Ranking minibinder variants against HNS binding protein

The target is HNS binding protein, with this sequence: MAITKRCIISFDMKFVASSKDVEGYTKRMLDLSRKITNGEKVSGIELELARVAATEGIEASIELSMKSAIVGRLKDELREPQVSCSNFRVGFKR

The starting minibinder is: SRSNEALDYLEARLSPQETFRLYYLSYLHKKRLEDAVGDPDAEIEVVDARLDYREEGPYVAIRVRIEIRYRTRSGRVGRRRGSERLPRLRLKN

A model of the two together, with the target as the first chain:
Amino acid sequence: MAITKRCIISFDMKFVASSKDVEGYTKRMLDLSRKITNGEKVSGIELELARVAATEGIEASIELSMKSAIVGRLKDELREPQVSCSNFRVGFKR
Amino acid sequence: SRSNEALDYLEARLSPQETFRLYYLSYLHKKRLEDAVGDPDAEIEVVDARLDYREEGPYVAIRVRIEIRYRTRSGRVGRRRGSERLPRLRLKN
């Protein structure tokens, strides 16, 4: 008889971006945005990061970048033949 | 290129936020031009992209010009050209 169990995991995480980190990210997003304007192809996540920077601001873009990195890392670390994970949620508080 | 020169000038004169708006509004114009082809599977190439600007007091007025060449899935080939004046952007102090 097969056994199926549901597990829910939640934790708080603090990230700190120095002013130098923010400046570097801003320069990367400006370069990325310039590529998009010049007609160069970029990935879907790159387009979304640039869109969010333009519509919601650089902090929101950084949050999205971090969320994407966290979810991606968790999916990789939790990949097992008998495990499926869904509903990855990342929220940011000020 | 002439497009790069305009972008270099504007990046030096706009805040990062206004520069993001410039890029995003330019992308939306390009996207609308591409969507007007009417075939989401069409092969599309940007064959010309120009950015004209003029300082107007504390603002800069900007016009984006794009020309694309396309081939639809059915083999229909064509060109579309667009020109759009962006909302004015504020020069940084």

All structures and binding effects described here come from computation, and none has been measured.

Round 1 makes three swaps in the binder, E11R, F20Y and Y27F, and predicted affinity falls sharply. In the starting design, our first baseline, Phe20 nestles among the target's Met29, Leu30, Ala53, Ala54 and Ile58, Tyr27 rests on target Ile36 and Leu47, and Glu11 only grazes target Arg34. A hydroxyl at position 20 may suit that greasy patch poorly, but the variant cannot be placed reliably and no swap can be blamed alone.

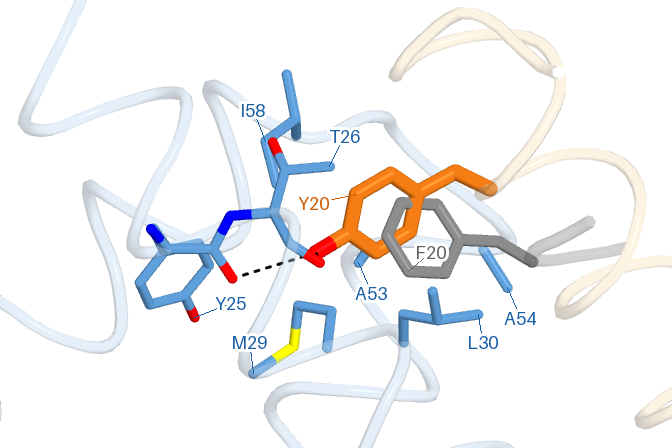
F20Y, with the old side chain in gray, the new one in orange, and target residues including Met29, Leu30 and Ala54 in blue. Throughout, dashed lines are the polar contacts of just the one model drawn; the text counts only contacts that most of the models share.

Round 2 tries Y24Q, which is expected to reduce affinity. The binder's Tyr24 lies against the target's Arg51, Ala54 and Thr55. Where glutamine would sit is uncertain, but it probably covers that stretch of helix less well than a broad ring.

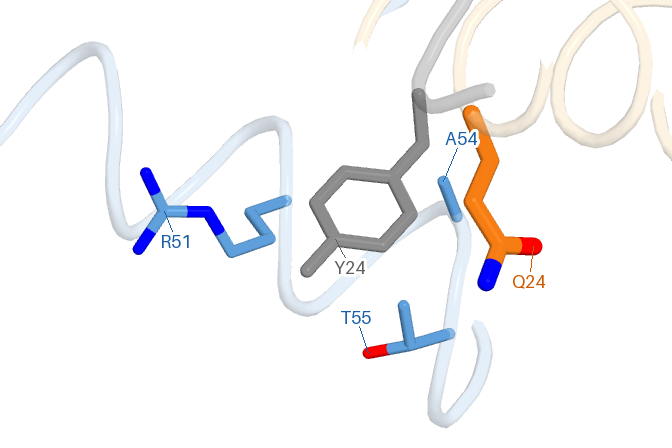
Y24Q beside target Arg51, Ala54 and Thr55.

In round 3, Y23Q ranks lower than the baseline. Tyr23, on the binder's second helix, covers the target's Ser33, Arg34 and Thr37. With no dependable model of the new complex, lost nonpolar contact is only a plausible explanation.

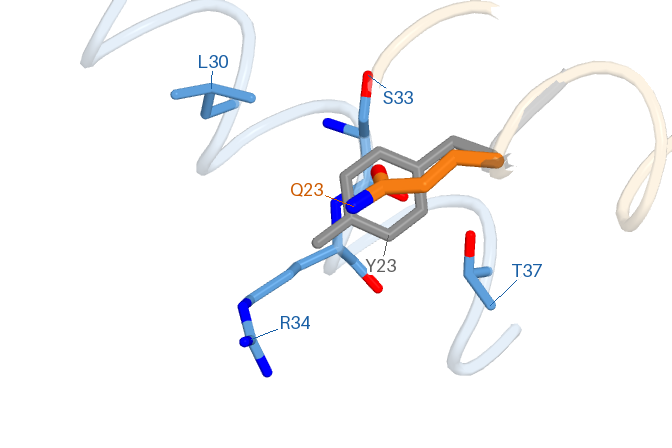
Y23Q with target Ser33, Arg34 and Thr37.

Round 4 introduces E11W and is predicted to weaken binding. Glu11, on the binder's first helix, hardly reaches the target's Arg34. Tryptophan adds bulk and removes a negative charge near that arginine, but its placement is unresolved, so the contacts do not settle the cause.

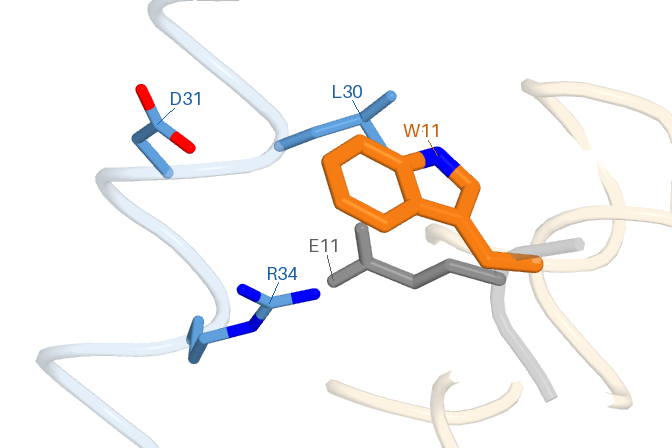
E11W near target Leu30, Asp31 and Arg34.

Round 5 pairs D8Q with Y23W, and the result is expected to be a weaker binder. The binder's Asp8 forms a salt bridge with target Arg34, which neutral glutamine cannot reproduce, and tryptophan may be too large for Tyr23's place. No trustworthy structure emerges to test either idea.

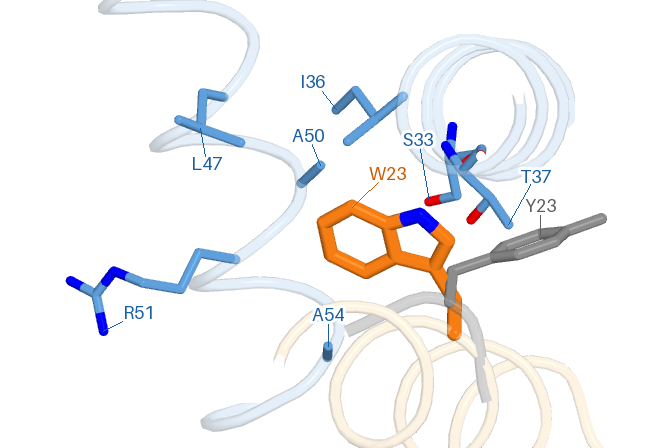
Y23W among target Ser33, Ile36, Leu47 and Ala50.

With D8S and Y24N in round 6, predicted affinity falls steeply. The binding mode is again uncertain. The binder gives up both the charge that pairs with target Arg34 and the ring that lies over target Arg51, Ala54 and Thr55, and small polar side chains probably replace neither.

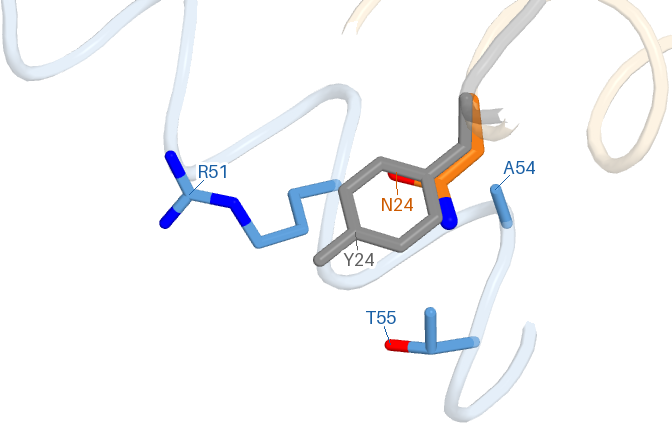
Y24N beside target Arg51, Ala54 and Thr55.

Round 7 combines D8Q and Y23V, and ranks far lower. It yields no reliable arrangement on the target, but it differs from round 5 only at binder position 23. That suggests short, branched valine, a poor helix former, serves less well there than tryptophan.

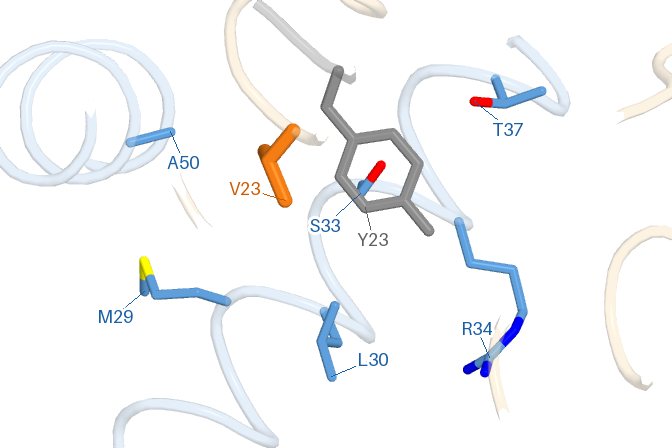
Y23V with target Leu30, Ser33, Arg34 and Thr37.

Round 8 tests Y23F, and predicted affinity is essentially unchanged. Without its hydroxyl, the ring keeps target Ser33 but trades Arg34 and Thr37 for the target's Ile36, Leu47, Ala50 and Arg51. Binder Val46 reaches target Gly39, while binder Tyr27 loses target Ile36 and binder Asn4 loses a backbone hydrogen bond with target Arg34. Gains and losses seem to cancel, and the starting design remains the baseline.

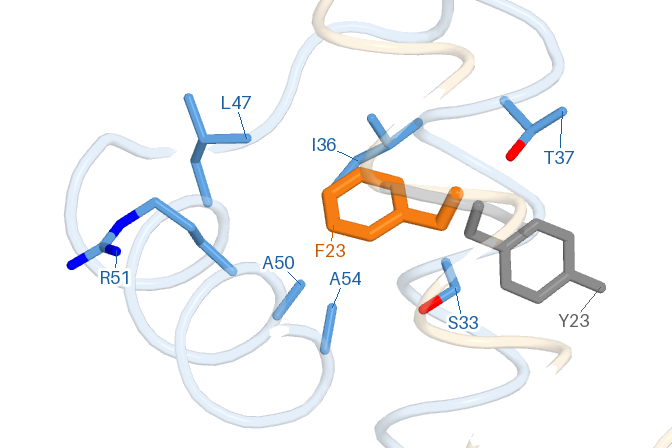
Y23F among target Ser33, Ile36, Leu47, Ala50 and Arg51.

Round 9 brings Y23L, which is expected to enhance affinity. Leucine stays against the target's Ser33 and Arg34 and adds a backbone hydrogen bond with its Thr37. Leucine favors helices and may let this one settle more snugly, apparently outweighing the loss of Asn4's backbone bond with target Arg34 and Tyr24's contact with target Thr55. This variant becomes the baseline.

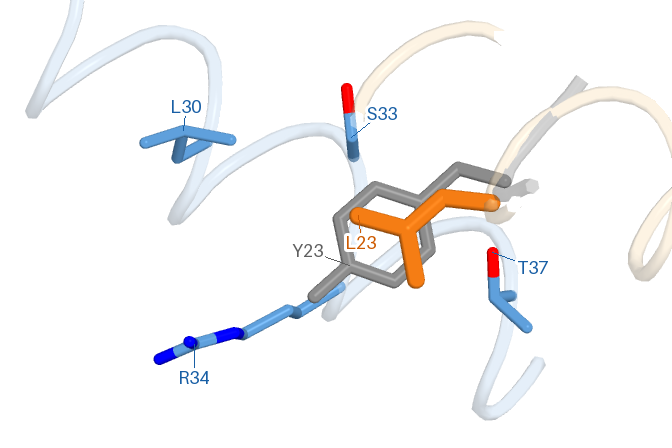
Y23L with target Leu30, Ser33, Arg34 and Thr37.

In round 10 the swap is K30R, and predicted affinity rises. Lysine and arginine at this spot on the binder's second helix both hydrogen bond to the backbone of target Thr37 and Asn38. Arginine's forked tip may offer better geometry, though the unchanged contacts do not explain the gain. Arg30 is carried forward.

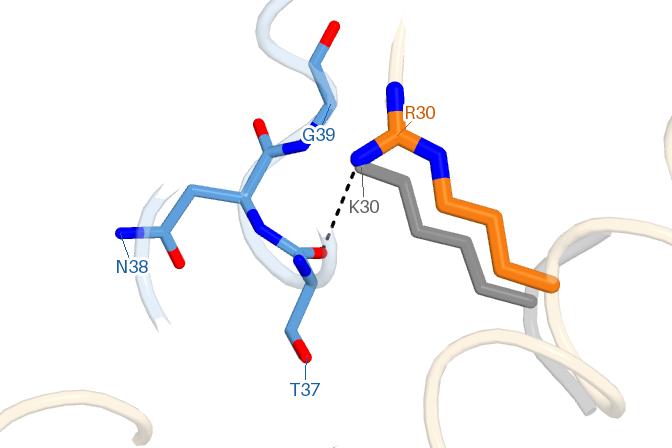
K30R beside target Thr37, Asn38 and Gly39.

Round 11 applies E11Q and L23Y, which together are predicted to strengthen binding. In this baseline, binder Glu11 forms a salt bridge with target Arg34, whereas glutamine only brushes that residue and target Leu30. The returning Tyr23 keeps leucine's contacts and adds a hydrogen bond to Arg34, and binder Asn4 gains hydrogen bonds with the same arginine. These new partners may compensate for the salt bridge, although the swaps' separate effects are unknown. Both join the baseline.

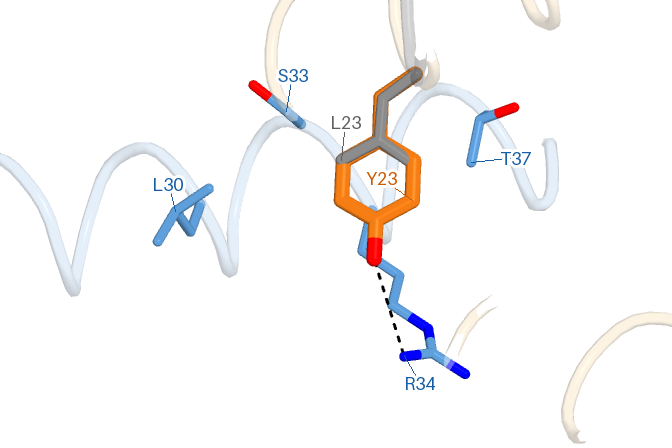
L23Y with target Leu30, Ser33, Arg34 and Thr37.

Round 12, Y27E, is expected to give a much weaker binder. Tyr27 spans the target's Ile36, Thr37 and Leu47, while glutamate retains only Ile36. The binder shifts, and its Asn4 and Tyr23 lose hydrogen bonds to target Arg34. A charge on this largely hydrophobic surface probably unsettles the wider interface.

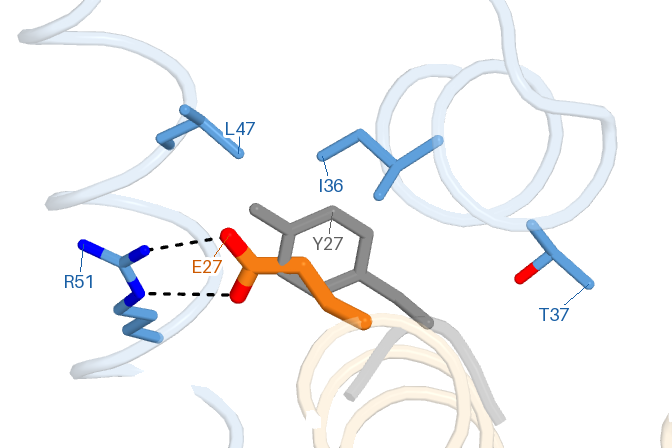
Y27E near target Ile36, Thr37 and Leu47.

Round 13 makes the swaps L7F, F20I and I66R, and the design ranks higher. Phe7 extends leucine's contact with target Arg34 to target Thr37. Ile20 holds most of phenylalanine's hydrophobic patch but no longer reaches target Ile58. On the binder's second strand, where isoleucine makes no lasting contact, the longer Arg66 hydrogen bonds to Thr37's side chain and backbone.

Elsewhere, binder Asn4 gains a bond to target Asn38, Tyr24 regains target Thr55, and Gln17 moves a bond from the target's backbone at Ala54 to Ile58. The added grip around Thr37 may explain the gain, but no swap is isolated. All three enter the baseline.

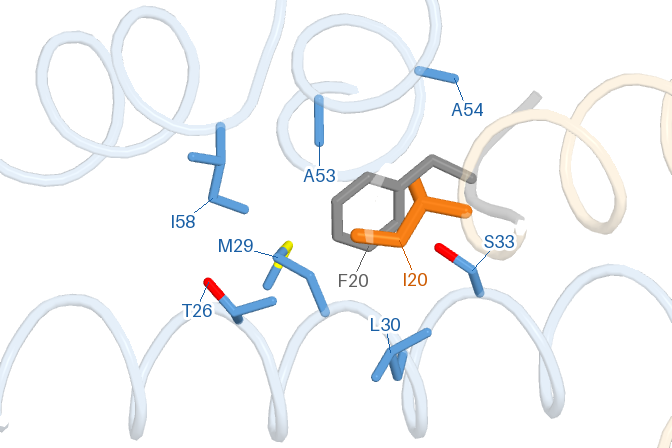
F20I among target Met29, Leu30, Ala53, Ala54 and Ile58.

Round 14 couples Y23D with R30F and is predicted to weaken binding greatly. Asp23 forms a salt bridge with target Arg34 and a hydrogen bond to target Ser33, but lacks tyrosine's packing against the arginine. Phe30 cannot keep Arg30's bond to the backbone of target Asn38 and merely skims target Thr37. Binder Gln11 gains a bond to Arg34, while the binder's Asn4, Phe7 and Tyr24 lose contacts. The new polar pairings apparently fall short of what is lost.

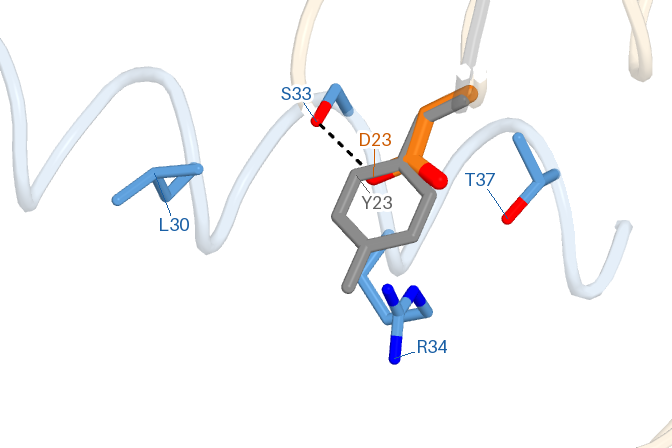
Y23D with target Ser33, Arg34 and Thr37.

In round 15, D8Y is expected to reduce affinity. Asp8's salt bridge with target Arg34 disappears, and tyrosine finds no stable partner. Binder Asn4 also loses its bonds to target Arg34 and Asn38, though Arg30 gains one to the target's backbone at Thr37. This lone swap suggests that the aspartate helps hold the first helix against the target.

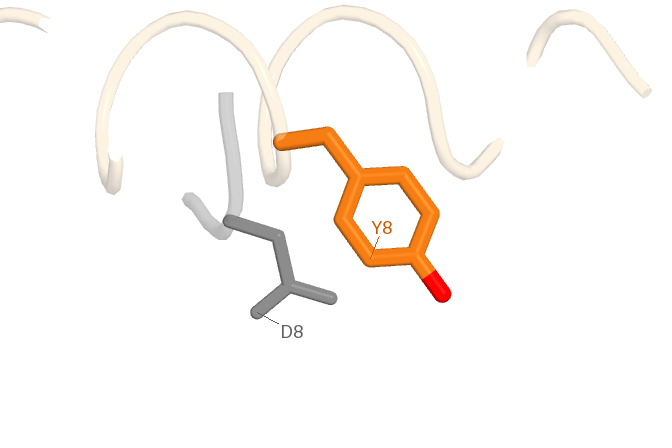
D8Y, with the old binder overlaid on the new pose and no target residue near enough to draw.

Round 16 tries N4T, F7Y and D8Y together, and predicted affinity falls a long way. Thr4 still bonds to target Asn38 but lets go of target Arg34, and neither new tyrosine stays in contact with the target. The binder's Tyr23, Tyr24 and Ser26 lose contacts too, so loosening the first helix seems to disturb the second.

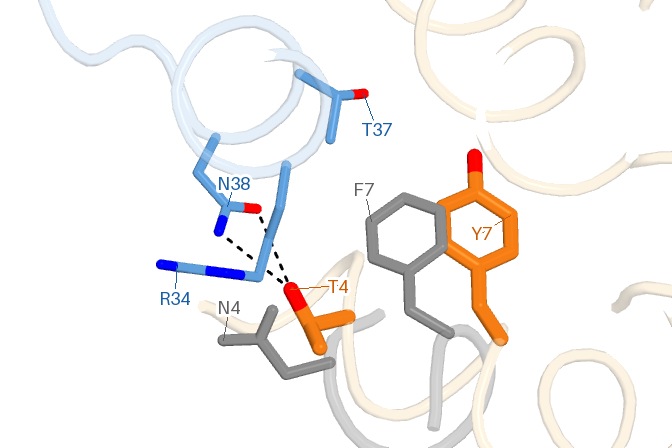
N4T and F7Y beside target Arg34, Thr37 and Asn38.

The best design overall is the one from round 13, which is expected to be a far stronger binder than the start and has a confidently modelled interface. It carries L7F, E11Q, F20I, K30R and I66R: SRSNEAFDYLQARLSPQETIRLYYLSYLHRKRLEDAVGDPDAEIEVVDARLDYREEGPYVAIRVRREIRYRTRSGRVGRRRGSERLPRLRLKN

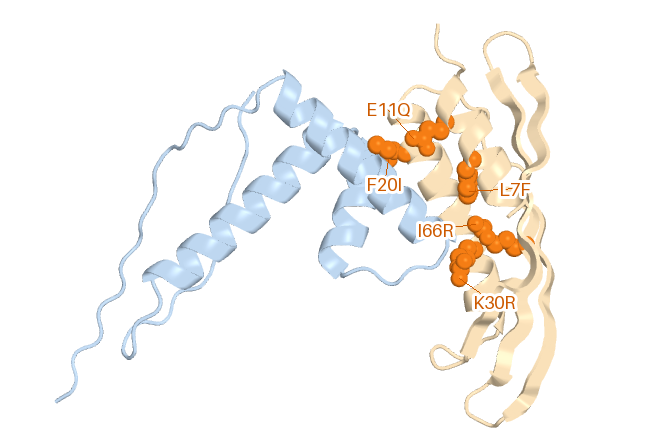
The final complex, with the target in pale blue, the binder in pale orange, and side chains that differ from the start as orange spheres.

The predictions favor a binder that surrounds the target's Arg34 and Thr37. Around Arg34, that means an acid at binder position 8, a hydrogen-bonding asparagine at 4 and a hydrophobic side chain at 7. Position 23 does well with tyrosine or leucine and tolerates phenylalanine. Long hydrogen bond donors suit the target's Thr37 and Asn38, with arginine supported on its own at binder position 30 and only as part of a group at 66.

Across the rest of the target's helical face, the predictions favor a nonpolar residue at binder position 20, against target Met29, Leu30, Ala53 and Ala54, and tyrosine rings at 24 and 27, over target Arg51 and Ile36 respectively. They argue against removing Asp8, putting tryptophan at 11, or replacing the rings at 23, 24 and 27 with smaller polar or acidic side chains.